The target was a PNT domain-containing protein from Neoptera.

Target sequence: MQLTMGVQTELRSWEWRTCLPPCPEPELPKDPRCWSRSDVAAWLHFMAMVHHLRVPLDRFLFNGKALCLMSMDMFLGRVPLGGKLLYKDFQIRLGRAMYSSC

Starting binder sequence: MEFTIEIDGIEFKVFIDKDEDGNYYVLAMEGNIDAQFYLKKKTLSVKEQYPGEPSEEFKKRIDEVIEIVKEIVKQQ

This is the structural model for those sequences.
């Protein structure tokens, strides 16, 4: 694979111009409160690819704990088209983690 | 690194995340509004960005937050 430059990402196993399935979901901690800055970037990249969103990743240079404090308006301020979707997906993941952690 | 700062009676929650080069990504939140800035450790230069159109009062408070964060990272 000539496009493999020693860096492997979920997107690398895929080319959108082929009949292969879409980008697989990244391997993230189940609890978004444990996400590193890199985990946040991976999540946003995945959501942008799957939902065809334009997400300015440089507006999300922080960890999952910081995301937990962000309102829907703060997501919309960063991503006017699709920010609500990102907010809701994050809240679903957070809610699932809160029920699973004891 | 996370902490709370009070500027003129207004509480800010501050998140600092070190990058691979040892510089800092900083998020400062005052309720529903925030600013991000990137702070280079060696030069203490700052590049800031605001979502939307922040008030001048908010920008002034962020300038104070920036100076406090600079002092904190000098101690590192």

All structures were computed models of the target–binder complex, and all binding outcomes were predictions drawn from them, not measurements.

## Design 1: Y25H/P51S

Against the starting binder, which served as the first template, Y25H/P51S likely lost on binding. Binder Tyr25, on the third strand, had rested against target Arg37 and Leu61, whereas the smaller histidine reached only Leu61. Loop residue 51 remained at the fringe, grazing target Arg59 and, as serine, Arg78. The missing Arg37 contact may have mattered, but neither substitution was tested alone.

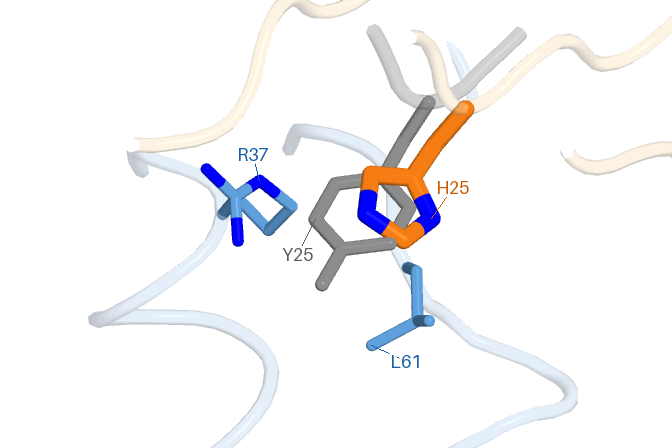
Y25H is shown beside target Arg37 and Leu61, with the old side chain gray, the new one orange and target residues blue. Each close-up shows one of several predicted models, with close polar atoms joined by dashes; some don't hold up in repeat predictions, and the text doesn't count them.

## Design 2: K13R/P51S/V73I

K13R/P51S/V73I yielded a binder predicted to grip the target less firmly than the template. On the second strand, Arg13 lay against target Leu69 as lysine had, while Ser51 and helical Ile73 made no lasting contact. Elsewhere, binder Asp34 lost its packing against target Met74, a possible cost that could not be traced to any one substitution.

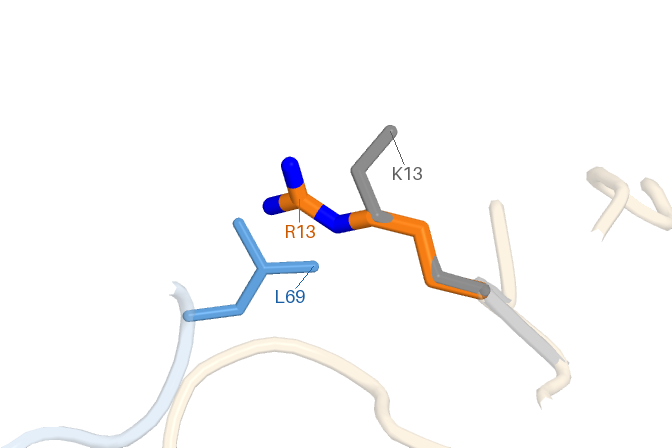
K13R is shown beside target Leu69.

## Design 3: K18P/P51S

For the K18P/P51S variant, predicted affinity improved. Binder residue 18, on the second strand, hydrogen-bonded to target Arg37 through its backbone both before and after, and residue 51 still only brushed Arg59. Proline restricts backbone motion and may have steadied that bond, although the contacts themselves did not explain the gain. This design became the template.

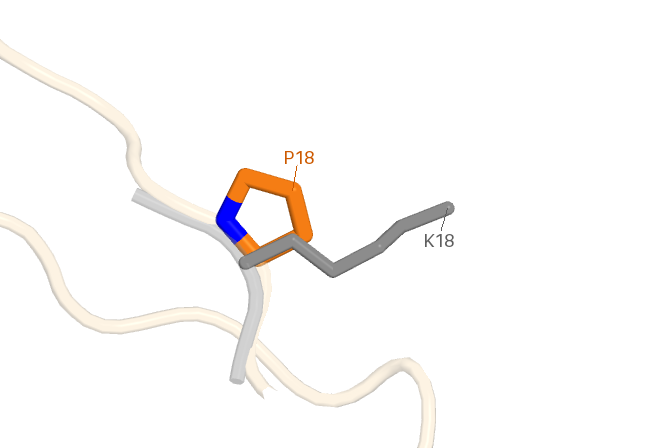
K18P is shown with no target residue near enough to be drawn.

## Design 4: K13V/F15M

Put simply, K13V/F15M was predicted to make the binder stick far less tightly. No reliable bound arrangement emerged. In the template, Lys13 and Phe15 both met target Leu69 from the second strand, and the phenyl ring also covered Lys65 and Ala66. Valine has less reach than lysine and methionine lacks a flat, rigid face, so the pair probably covered this target helix poorly.

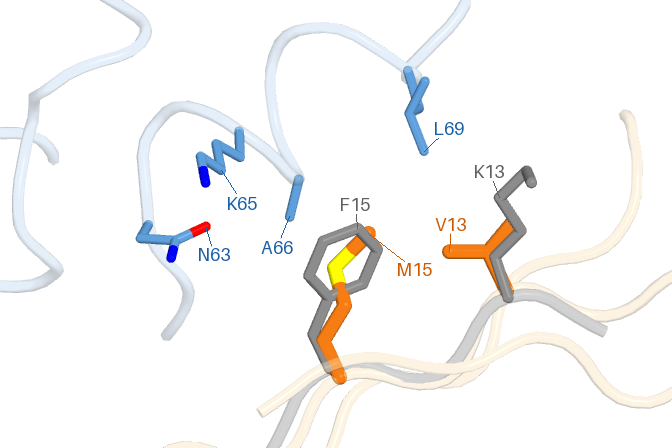
F15M and K13V are laid onto the template's pose near target Asn63, Lys65, Ala66 and Leu69.

## Design 5: F15L/D34W

F15L/D34W likely lost to the template on binding by a wide margin. Its placement on the target was uncertain. Binder Asp34, on the fourth strand, had touched target Met74 and formed a salt bridge with Arg78. Tryptophan removed that charge and added bulk, while leucine offered less surface than Phe15. Either could have been responsible.

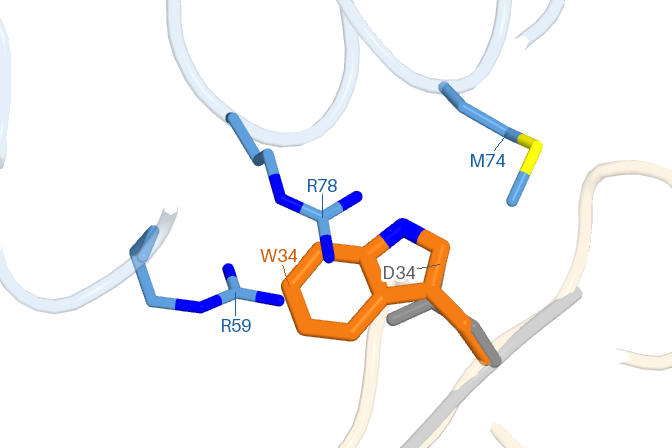
D34W is laid onto the template's pose near target Arg59, Met74 and Arg78.

## Design 6: Q36I/Y50R

Q36I/Y50R gave a binder expected to hold the target much less firmly. The model found no convincing complex. Binder Gln36, on the fourth strand, had hydrogen-bonded to target Arg78 and the Asp58 backbone while lying against Arg59 and Phe62. Isoleucine's side chain cannot form such bonds. Replacing Tyr50, which had only skimmed target Arg59, with arginine may also have introduced charge repulsion.

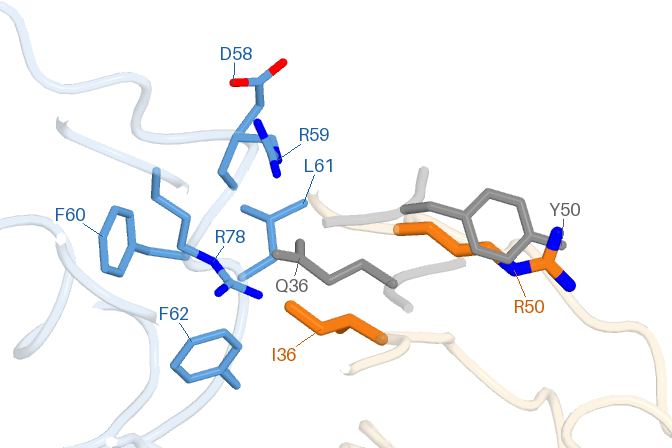
Q36I and Y50R are shown with target Asp58, Arg59, Phe62 and Arg78 among the nearby residues.

## Design 7: Y25K/Q49N

Computed affinity declined steeply for Y25K/Q49N. The binder could not be placed with confidence. Lysine replaced the ring that had met target Arg37 and Leu61, bringing a positive charge near that arginine. On the fifth strand, Gln49 had both touched and hydrogen-bonded to target Arg59, which the shorter asparagine might not have reached.

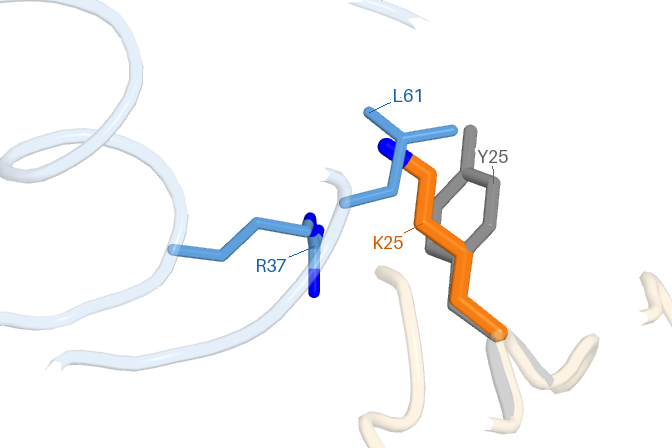
Y25K is laid onto the template's pose beside target Arg37 and Leu61.

## Design 8: F3K/Y25H

F3K/Y25H made the binder stick more tightly, according to the prediction. Residue 3, on the first strand, had no steady target contact in either form. His25 this time met both target Arg37 and Leu61, as tyrosine had. The contacts left the gain unexplained, but the contrast with design 1 suggested that histidine's fit depended on the rest of the binder. Both substitutions entered the template.

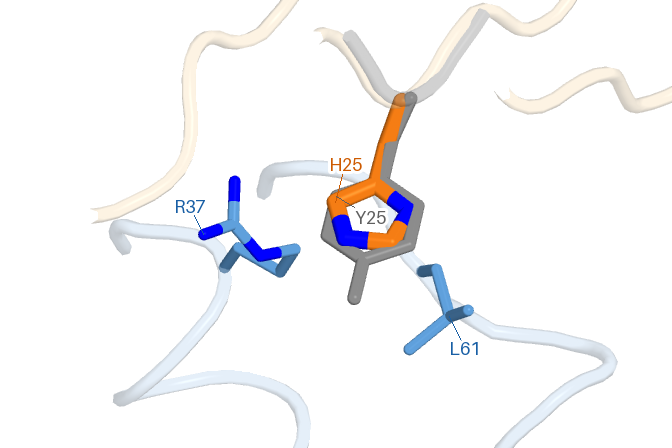
Y25H is shown beside target Arg37 and Leu61.

## Design 9: K13R/I33Q/F37L

Against the template, K13R/I33Q/F37L likely won on binding. Arg13 preserved lysine's contact with target Leu69, plausibly because both have long aliphatic stems. On the binder's fourth strand, residue 33 still only grazed target Met74, and residue 37 made no persistent contact. The cause of the gain was unclear, particularly as K13R had also featured in the less favorable design 2. All three substitutions were carried forward.

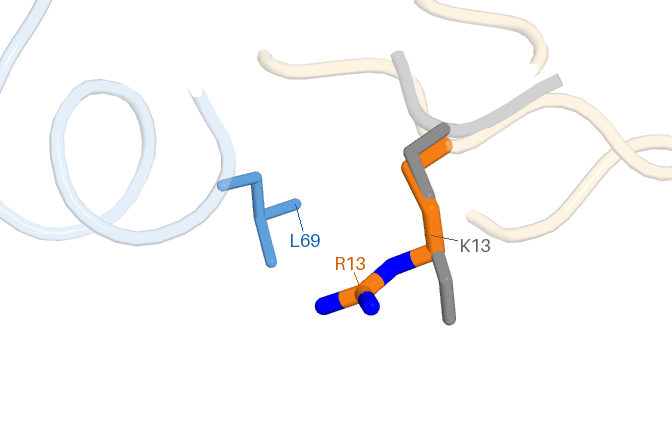
K13R is shown beside target Leu69.

## Design 10: F15N/Q36L

F15N/Q36L produced a binder predicted to grip far less firmly than the template. Asn15 kept target Ala66 but gave up Lys65 and Leu69. Leu36 retained packing with target Arg59 and Phe62 and added Leu61, yet forfeited the hydrogen bonds to Asp58 and Arg78. Binder Met29 also lost target Met70. The added nonpolar contact apparently could not offset these losses.

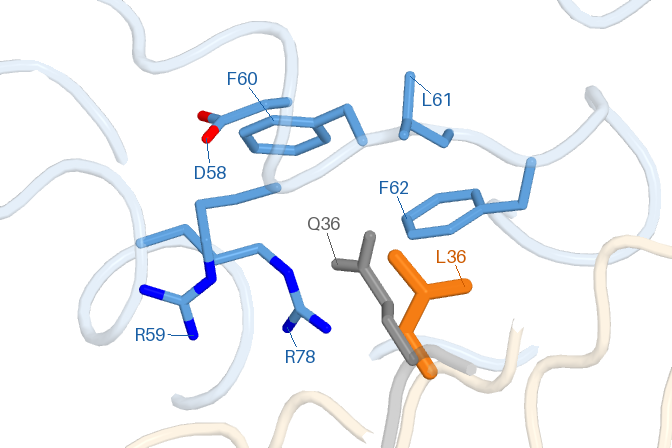
Q36L is shown among target Asp58, Arg59, Leu61, Phe62 and Arg78.

## Design 11: M29V/Q36L

For M29V/Q36L, modelled affinity fell sharply. No dependable binding geometry was found. Binder Met29 had extended from the third strand across a hydrophobic patch of target Leu69, Met70 and Met74. Short, branched valine was probably unable to span it, and Leu36 again lacked glutamine's hydrogen-bonding amide.

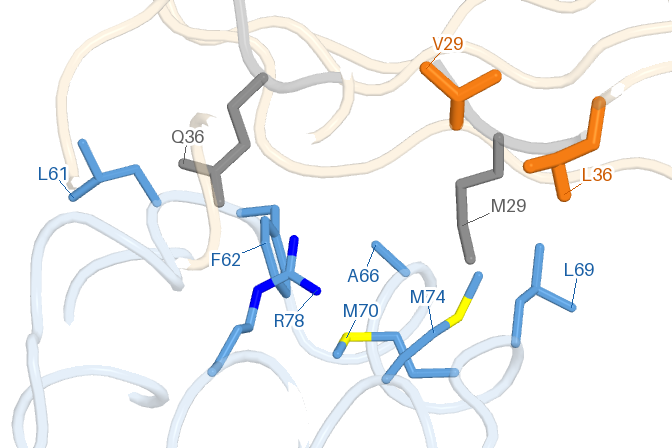
Q36L and M29V are laid onto the template's pose near target Phe62, Leu69, Met70, Met74 and Arg78.

## Design 12: F15N/K60R

In short, F15N/K60R was expected to loosen the binder's hold. Asn15 hydrogen-bonded to target Asn63 and touched Ala66, but left Lys65 and Leu69, while helical residue 60 stayed out of contact. Binder Glu2 and Asp17 gained packing with target Lys65 and Asn63, respectively, and Met29 lost Met70. The new contacts seemed a poor exchange for hydrophobic coverage.

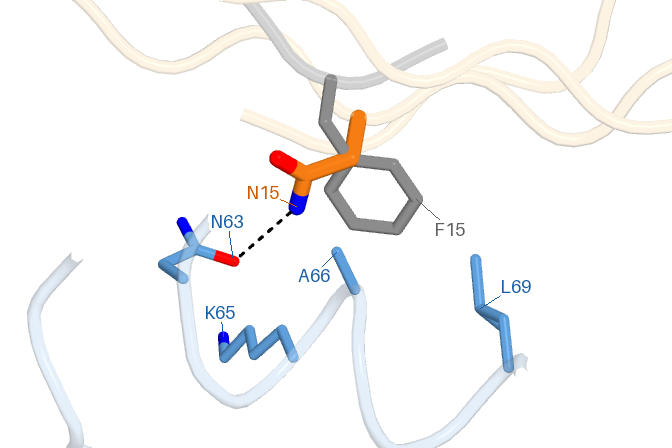
F15N is shown beside target Asn63, Lys65, Ala66 and Leu69.

## Design 13: F15N/Q75N

F15N/Q75N likely lost heavily on binding against the template. Asn15 again traded target Lys65 and Leu69 for a hydrogen bond to Asn63, and helical residue 75 had no steady contact in either form. Binder Glu2 and Leu27 gained packing with target Lys65 and Ala66, respectively, but Gln36 lost its bond to Arg78. That may have compounded the removal of the ring.

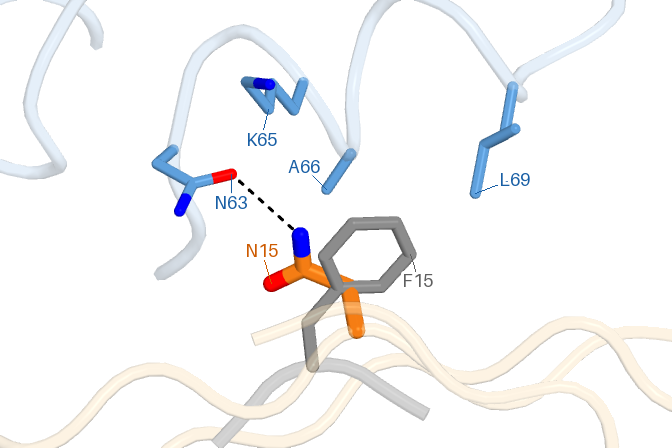
F15N is shown with target Asn63, Lys65, Ala66 and Leu69.

## Design 14: T4I/F15N

T4I/F15N yielded a binder with a weaker predicted grip than the template. Neither threonine nor isoleucine at position 4, on the first strand, engaged the target steadily. Asn15 met target Asn63 and Ala66, and binder Glu2 leaned on Lys65, but Met29 again lost Met70. The same pattern with a different partner substitution pointed to F15N as the probable cause.

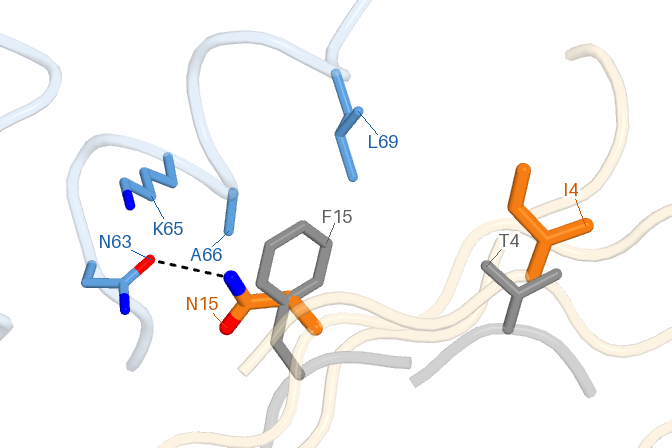
F15N and T4I are shown with target Asn63, Lys65, Ala66 and Leu69.

## Design 15: F15N/M29V/Q36L

Predicted affinity dropped greatly for F15N/M29V/Q36L. The model settled on no trustworthy complex. The substitutions removed the binder's ring over target Lys65, Ala66 and Leu69, shortened the side chain reaching Met70 and Met74, and eliminated the amide bonded to Asp58 and Arg78. Their individual costs could not be separated.

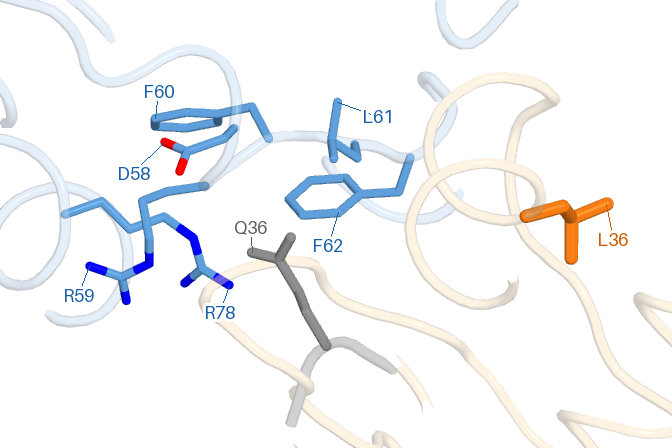
Q36L is laid onto the template's pose near target Asp58, Arg59, Phe62 and Arg78.

## Design 16: F15N/E48R

Put simply, F15N/E48R made the binder stick less tightly in the prediction. Residue 48, on the fifth strand, remained out of steady contact, and Asn15 again met target Asn63 and Ala66 without reaching Leu69. Binder Glu2 gained packing with target Lys65 and Gln49 a hydrogen bond to Arg59, while Gln36 lost its bond to Arg78. Since design 13 lost the same bond and fared worse, that loss alone did not explain the size of either decline.

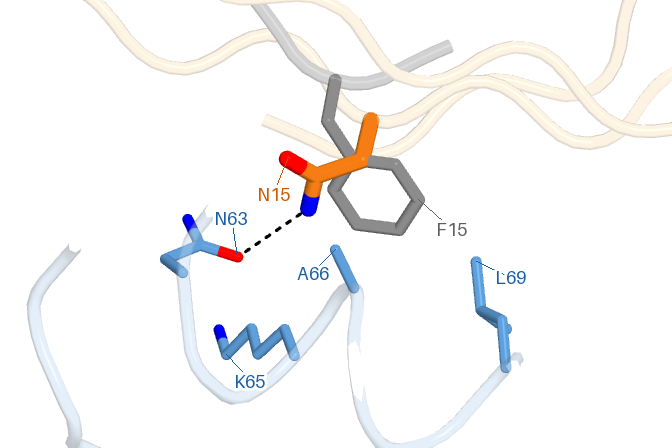
F15N is shown near target Asn63, Lys65, Ala66 and Leu69.

## Design 17: F15H/D34E

Against the template, F15H/D34E likely lost badly on binding. Its bound position remained unresolved. Histidine kept a ring at position 15, but a smaller, more polar one that was probably less suited to target Ala66 and Leu69. Glutamate kept the charge of binder Asp34, though its extra length may have disturbed the fit with target Met74 and Arg78.

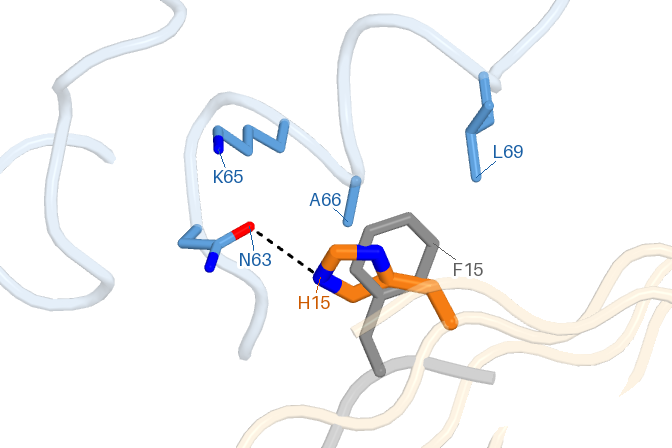
F15H is shown beside target Asn63, Lys65, Ala66 and Leu69.

## Design 18: H25D/Q36W

H25D/Q36W gave a binder expected to grip far less firmly than the template. No credible docked structure resulted. Aspartate might have attracted target Arg37, but it lacked the ring that had also met Leu61. Tryptophan probably crowded the site between target Arg59, Phe62 and Arg78, and could not reproduce glutamine's paired donor and acceptor.

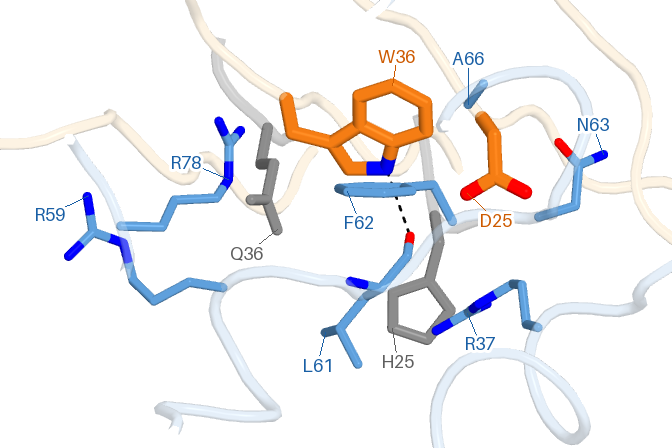
Q36W and H25D are shown with target Arg37, Arg59, Leu61, Phe62 and Arg78 among the nearby residues.

## What the predictions favored

The best binder was design 9, which carried F3K/K13R/K18P/Y25H/I33Q/F37L/P51S. It had a confidently modelled interface and was predicted to bind far better than the starting sequence.

Final binder sequence: MEKTIEIDGIEFRVFIDPDEDGNYHVLAMEGNQDAQLYLKKKTLSVKEQYSGEPSEEFKKRIDEVIEIVKEIVKQQ

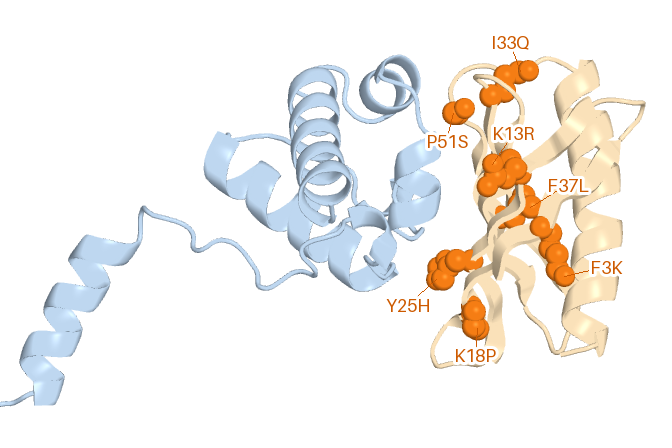
The final complex is shown with the target pale blue, the binder pale orange and side chains that differ from the start as orange spheres.

The gains came from combined substitutions that left the central contacts intact. The predictions favored a binder whose strands covered the target's nonpolar surface: Phe15 over Lys65, Ala66 and Leu69, a long stem at position 13 against Leu69, Leu27 against Phe62, and Met29 across Leu69, Met70 and Met74.

Around this core, they favored polar partners for the target's arginines. Binder Gln36 bridged target Arg78 and the Asp58 backbone, Asp34 paired with Arg78, and Gln49 lay against Arg59. Target Arg37 was met by binder Asp17, the backbone of residue 18, and a tyrosine or histidine ring at position 25 that also reached Leu61. Binder Asn32 added a hydrogen bond to target Ser71.

Although no substitution was tested alone, the predictions disfavored every design that replaced Phe15, shortened Met29, altered Asp34, exchanged Gln36 for a hydrophobic residue, or put lysine or aspartate at position 25.